A phenylalanine sits at the start of one of the target's helices, a greasy ring with acidic residues close by on either side. The target is a DUF3000 domain-containing protein from Micrococcales, and its partner here is a helical minibinder of 94 residues. All the structures and binding effects below come from prediction, with no laboratory measurement behind them.

Target sequence: MLLYDPMEPEPWGGRFRIVCFAQAPLETDIGLDPFLADVAWSWLVDALDARGANYVAASGTATKILSTGFGELARQGDGAQIELRASWTPLDAGIAAHVEGWSELLCMLAGLPPRSEGVTALPRRRSDRG

Starting binder: SEEEERREIRRELRERARRMLPILLYFKERLERRGEDVSEEEIREYLEKVARRIAWLAQVARYLIKQVDSEELREYVVEVFREELREMLRELFQ

The predicted pose of the binder on its target:
């Protein structure tokens, strides 16, 4: 969602604001990881930066939801979910980079392998790792 | 100190790999008990559980790389990640 405020609210640092929400189920052991929110946020920032999205004043919240089922729900009720609310101020009209960055984060949260670039964030020693 | 950072890096990655492995072995053993009755879709679902956890471990490593200030420490994160991944895969696919 793109918001506009001609008063240029100081927390925004500009007149436009991009506001995004993502919600995804997670494997329970991943959902219990204390790094979950920090890693998800770091991935969003990396995804935007990798696409050359120009922005300032990124902020947001990550909400972790953990559930435990009992009885018949024991198989279905064990779950983890993350909700990520993020907003940032674009510095130019190049919105496509911002949308593409958010889409990469959605793929990561959905548990899909990133496309050809998702594994390159770790500079693995190529061919000589055996 | 850098020695303290190295210990923390190894602890964080090893702890996660050690937590993941029994979970993945549990699901593998459930499939193996069924033998020939296991469908291709069930095998795919299991491999997706493995892939998601490998991807998560990689993302934790990527995050740790960003937290350290020296190239030596960044290389150490990669090496530890590689060691823990290799060990996990050895246990799962032997």
């Amino acid at each position: 969602m793109l918001l506009y405020d001609p008063m240029e609210p100081e927390p925004w640092g500009g007149r436009f604001r991009i506001v995004c929400f993502a919600q995804a189920p997670l494997e329970t052991d991943i959902g219990l990881d204390p790094f979950l929110a920090d890693v998800a946020w770091s991935w969003l920032v990396d995804a935007l930066d990798a696409r050359g999205a120009n922005y300032v004043a990124a902020s947001g919240t990550a909400t972790k939801i953990l559930s435990t089922g009992f009885g018949e729900l024991a198989r279905q009720g064990d779950g983890a979910q993350i909700e990520l609310r993020a907003s940032w101020t674009p510095l130019d009209a190049g919105i496509a980079a911002h949308v593409e960055g958010w889409s990469e984060l959605l793929c990561m949260l959905a548990g899909l392998p990133p496309r050809s670039e998702g594994v390159t964030a770790l500079p693995r020693r190529r061919s000589d790792r055996g | 100190s850098e020695e303290e950072e190295r210990r923390e890096i190894r602890r964080e990655l090893r702890e996660r790999a050690r937590r993941m492995l029994p979970i993945l072995l549990y699901f593998k053993e459930r499939l193996e008990r069924r033998g020939e009755d296991v469908s291709e879709e069930e095998i795919r679902e299991y491999l997706e559980k493995v892939a998601r956890r490998i991807a998560w471990l990689a993302q934790v490593a990527r995050y740790l790389i960003k937290q350290v200030d020296s190239e030596e420490l960044r290389e150490y994160v990669v090496e530890v990640f590689r060691e823990e991944l290799r060990e996990m895969l050895r246990e799962l696919f032997q």

That phenylalanine is the target's F35. At the outset, the binder's E12, R16, W56, V60 and Y63 rest against it, while its arginines and a lysine pair with the target's E27, D29, D33 and D46. Mutations always refer to the binder, and each candidate is compared with the parent sequence, the best design so far.

With E12M/R52A, predicted affinity falls sharply, and no reliable pose emerges. In the parent, E12 on the first helix touches the target's F35, while R52 on the second forms a salt bridge with target E27 and lies against G111. Alanine has neither the reach nor the charge for that job, though either mutation could be responsible.

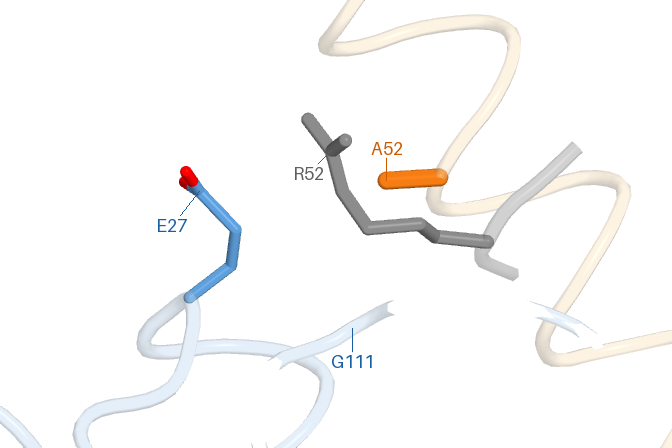
R52A beside target E27 and G111, with the old side chain gray, the new one orange and target residues blue. Only one of the repeated predictions is pictured each time, with dashes for its possible hydrogen bonds; the description keeps to bonds found in a majority of the models.

E12F/L64W brings a large predicted loss, again without a dependable pose. Both binder positions border the target's F35, although L64 only grazes it. Two bigger rings may overcrowd that spot.

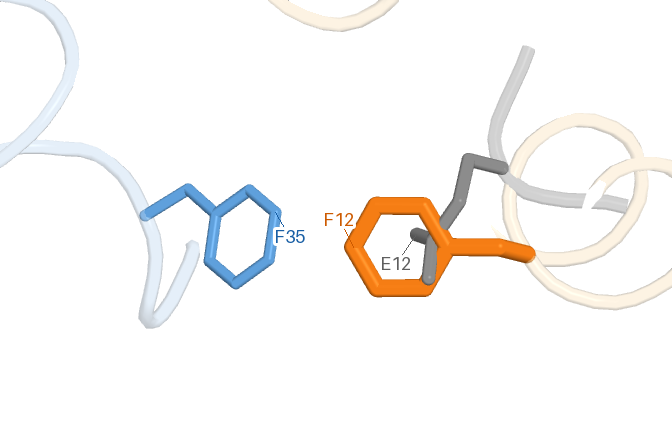
E12F next to target F35.

R52E/R62V is predicted to destabilize the complex severely, leaving its arrangement uncertain. The two arginines normally pair with target E27 and D46. Valine cannot form a salt bridge, and glutamate would likely repel E27.

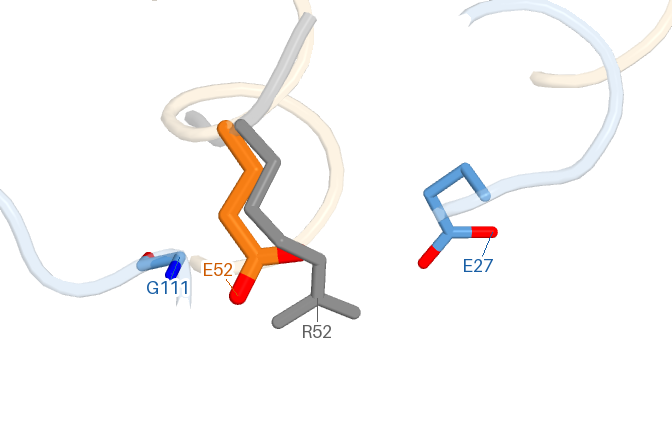
R52E, laid onto the parent's pose, with target E27 and G111.

For A61P/F81N, predicted affinity drops steeply and the binder finds no convincing placement. A61 has no stable target contact, but proline tends to break helices and could distort the second one. On the third helix, asparagine replaces a ring that rests on target L122.

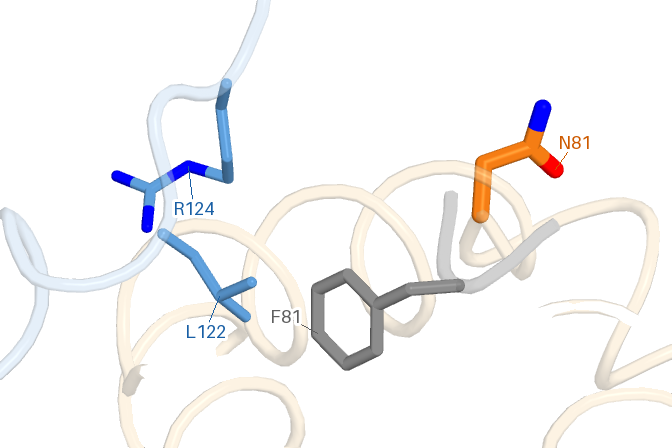
F81N, laid onto the parent's pose, near target L122 and R124.

E12D/R52M/R62L/E75D gives a predicted loss. The binder shifts, with D12 still touching target F35 and position 75 still out of contact. M52 reaches target I30, but the salt bridges from positions 52 and 62 vanish, and a little hydrophobic contact seems a poor exchange for them.

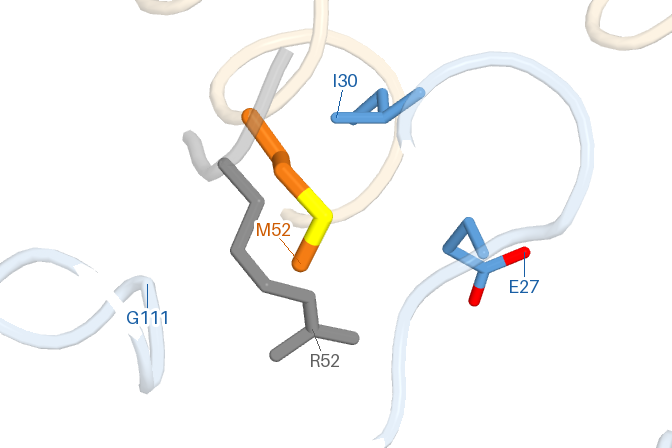
R52M among target E27, I30 and G111.

Predicted affinity also falls with I23V/E75K. The smaller valine still meets target D29, and position 75 makes no lasting contact with either charge. The pose moves, but the contacts offer no clear explanation.

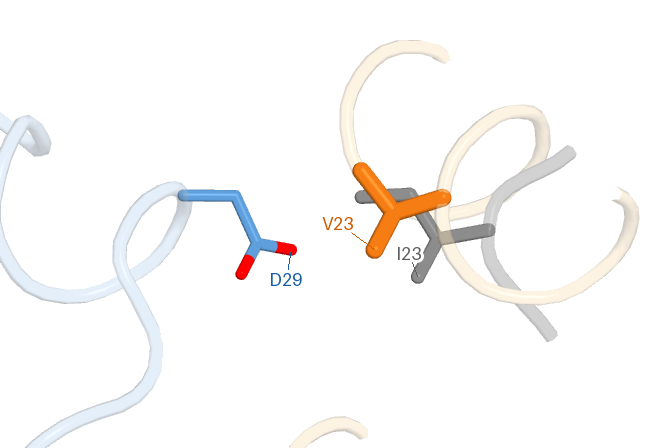
I23V against target D29.

E12Q/E42D/I54V/Q59A produces a predicted gain and becomes the parent sequence. In a shifted pose, Q12 keeps its contact with target F35 and A59 with target W43, while binder positions 42 and 54 have no steady partner. Shedding a negative charge near an acidic surface may help, as may a compact side chain against W43, but the four mutations cannot be separated.

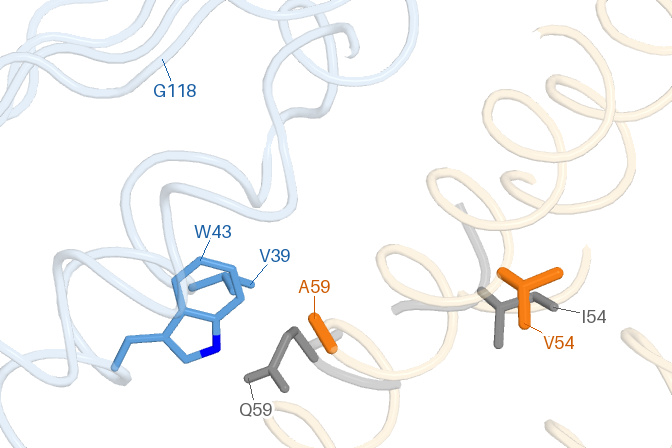
Q59A and I54V, with target V39, W43 and G118.

K49W/R52L causes a large predicted loss, with no trustworthy pose. In the new parent, both K49 and R52 form salt bridges with target E27. Hydrophobic replacements leave neither position able to pair with that acid.

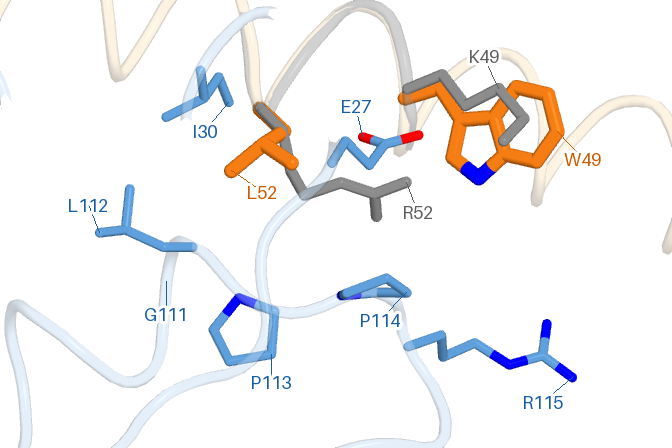
R52L and K49W, laid onto the parent's pose, near target E27, I30 and G111 through R115.

With E41G/Y63G, predicted affinity plunges and the pose becomes uncertain. Binder E41 has no regular partner, whereas Y63 covers target D38, V39 and S42. Glycine removes that broad contact, and two glycines may also loosen the second helix.

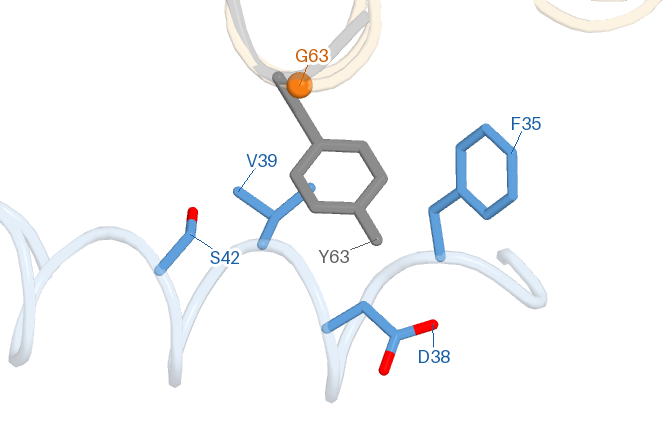
Y63G, laid onto the parent's pose, opposite target F35, D38, V39 and S42.

M20F/Y26G is predicted to stabilize the complex, and both mutations carry forward. On the first helix, M20 only brushes target D29, but F20 settles against both D29 and I30. Binder position 26 has no steady contact before or after, so the ring's fuller packing is the likelier explanation.

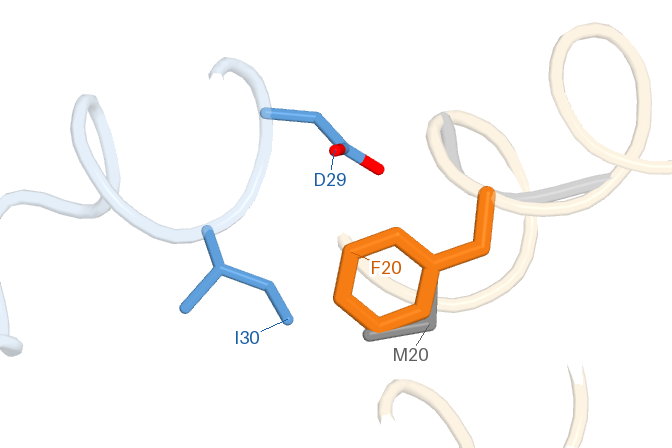
M20F with target D29 and I30, the old binder laid onto the new pose.

R19Y/W56F lowers predicted affinity. Y19 makes firmer contact with target D29 than the arginine does, and F56 still touches target I30, D33, L36 and V39. Phenylalanine lacks tryptophan's ring NH, however, and the hydrogen bond to D33 disappears. That may matter, as may the shift that takes binder Y63 off target F35.

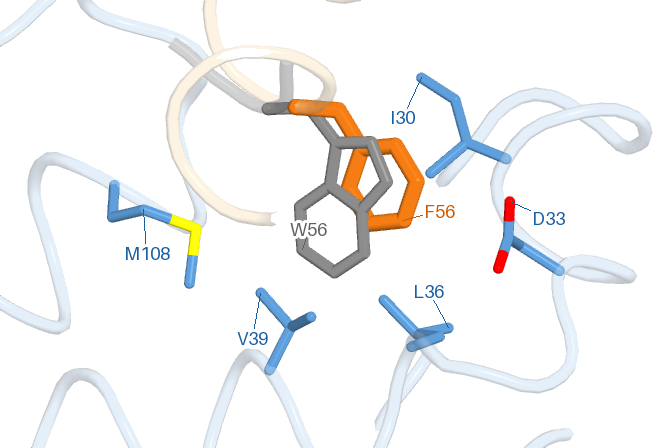
W56F among target I30, D33, L36, V39 and M108.

R16K/L47E/R52F/K66M leads to a large predicted loss. K16 preserves the salt bridge to target D33, E47 merely skims target R125, and F52 lies against target I30, W43 and G111 in an altered pose. Yet position 52 loses its bridge to E27, and M66 gives up both a hydrogen bond to target S42 and a bridge to D46. The added packing apparently cannot cover those losses.

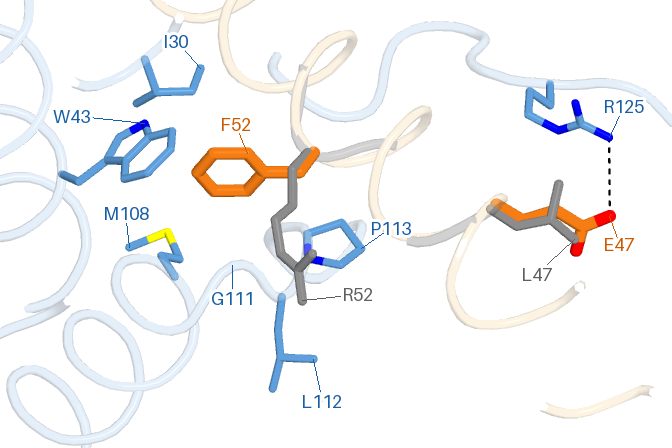
R52F and L47E, with target I30, W43, G111 and R125 among the residues drawn and the old binder laid onto the new pose.

Predicted affinity falls a long way with A51L/R52M. Position 51 stays without a stable contact, while M52 trades target E27 and G111 for I30, L112 and P113. The binder moves, and its R19 gains a bridge to target D33. Once more, a hydrophobic side chain seems unable to stand in for R52, though L51 may contribute.

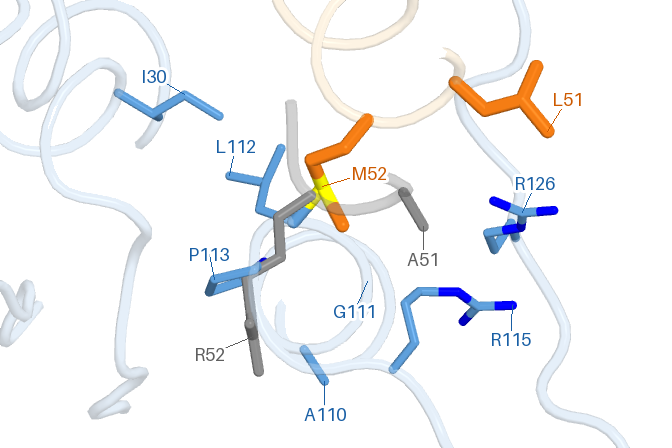
R52M and A51L near target I30 and A110 through P113.

E32R/E36M leaves predicted affinity essentially unchanged, so the parent sequence stays. These positions, on the binder's first helix and the following loop, make no sustained target contact in either form.

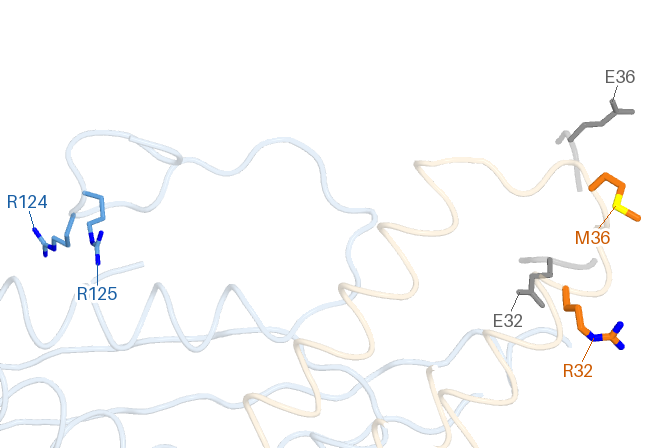
E32R and E36M, with target R124 and R125.

E48Y/V78R raises predicted affinity and becomes the new parent. E48, on the second helix, has only a glancing contact with target R115. Tyrosine instead hydrogen-bonds to the backbone of target A110 and rests on G111, whose lack of a side chain plausibly lets a ring come close. The pose adjusts, and binder R62 gains packing against target W43 and D46. R78 makes no steady contact, which points toward Y48 as the source of the gain.

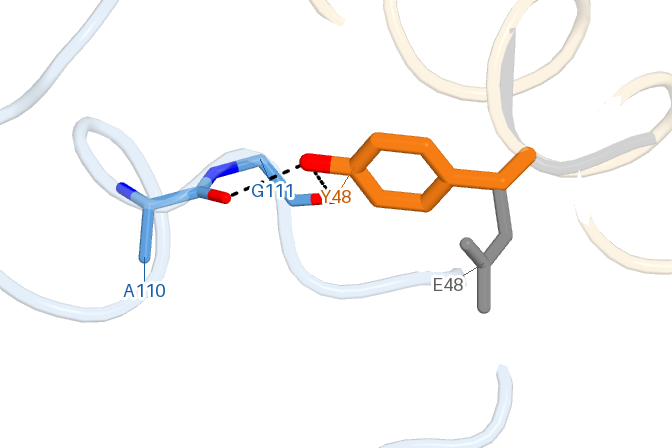
E48Y with target A110 and G111, the old binder laid onto the new pose.

I23V/Y48E is predicted to destabilize the complex. V23 still touches target D29, but restoring glutamate removes the A110 hydrogen bond and the G111 contact. As the binder shifts, its R62 and K66 also lose packing against target D46. This fits a useful role for Y48, although I23V appears in an earlier loss too.

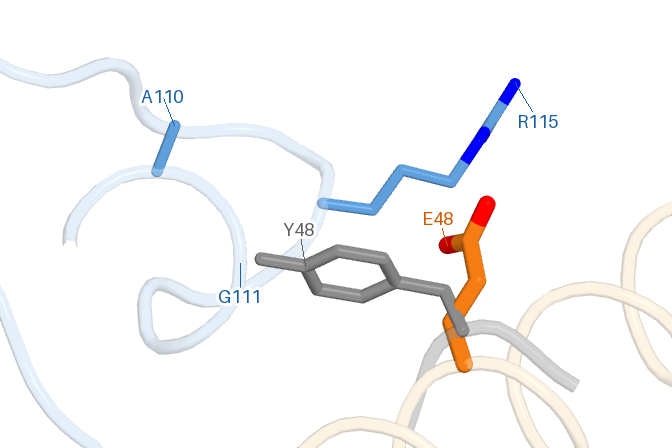
Y48E near target A110, G111 and R115.

R34M/D37R yields a predicted loss. Neither position, on the binder's first helix and the adjoining loop, has a steady target contact. Elsewhere, binder Y48 gains contact with target L112 but loses its A110 hydrogen bond, and binder R53 and R62 lose some packing. The effect looks indirect, and its cause is unclear.

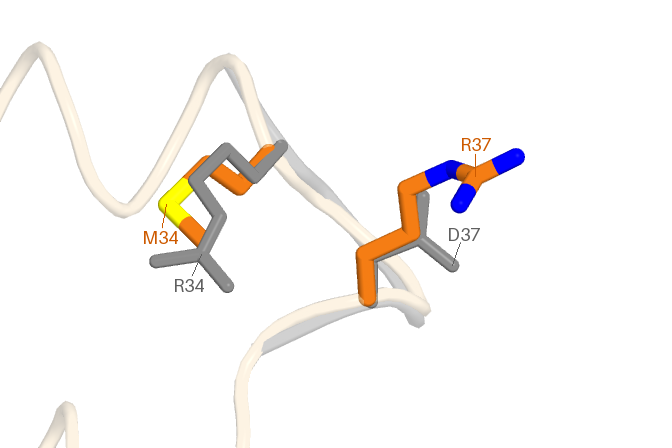
R34M and D37R, with the old binder laid onto the new pose and no target residue close enough to draw.

The best design overall carries E12Q/M20F/Y26G/E42D/E48Y/I54V/Q59A/V78R. It has a confidently modelled interface and a large predicted gain over the start.

Final binder: SEEEERREIRRQLRERARRFLPILLGFKERLERRGEDVSEEDIREYLYKVARRVAWLAAVARYLIKQVDSEELREYVREVFREELREMLRELFQ

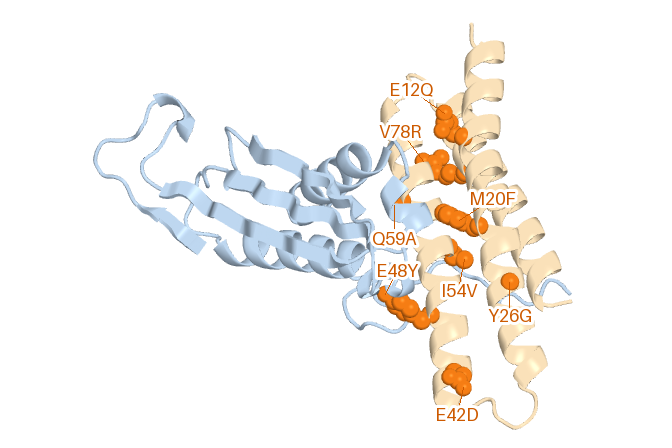
The final complex, with the target pale blue, the binder pale orange and side chains that differ from the start as orange spheres.

For this target, the predictions favor an aromatic center edged with positive charge. Binder W56 covers target I30, L36, V39 and M108 while donating a hydrogen bond to D33, and binder Y63 spans F35 through S42. The preferred designs add a phenylalanine at 20 against target D29 and I30, and a tyrosine at 48 that bonds to the A110 backbone. They also hold a neutral glutamine at 12 beside F35, isoleucine at 23 against D29 and a small alanine at 59 against W43.

Around that center, long basic side chains suit the target's acids: binder R16 pairs with D33, K49 with E27, R53 with E27 and D29, and R62 and K66 with D46. Position 52 appears to need arginine, which in the final model hydrogen-bonds to the backbone of target M108 and L109. Every candidate that replaces it shows a predicted loss, though always alongside other mutations. The predictions argue against swapping these charges for hydrophobic or acidic residues, trimming W56 or Y63, crowding F35 with extra rings, or putting proline in the second helix.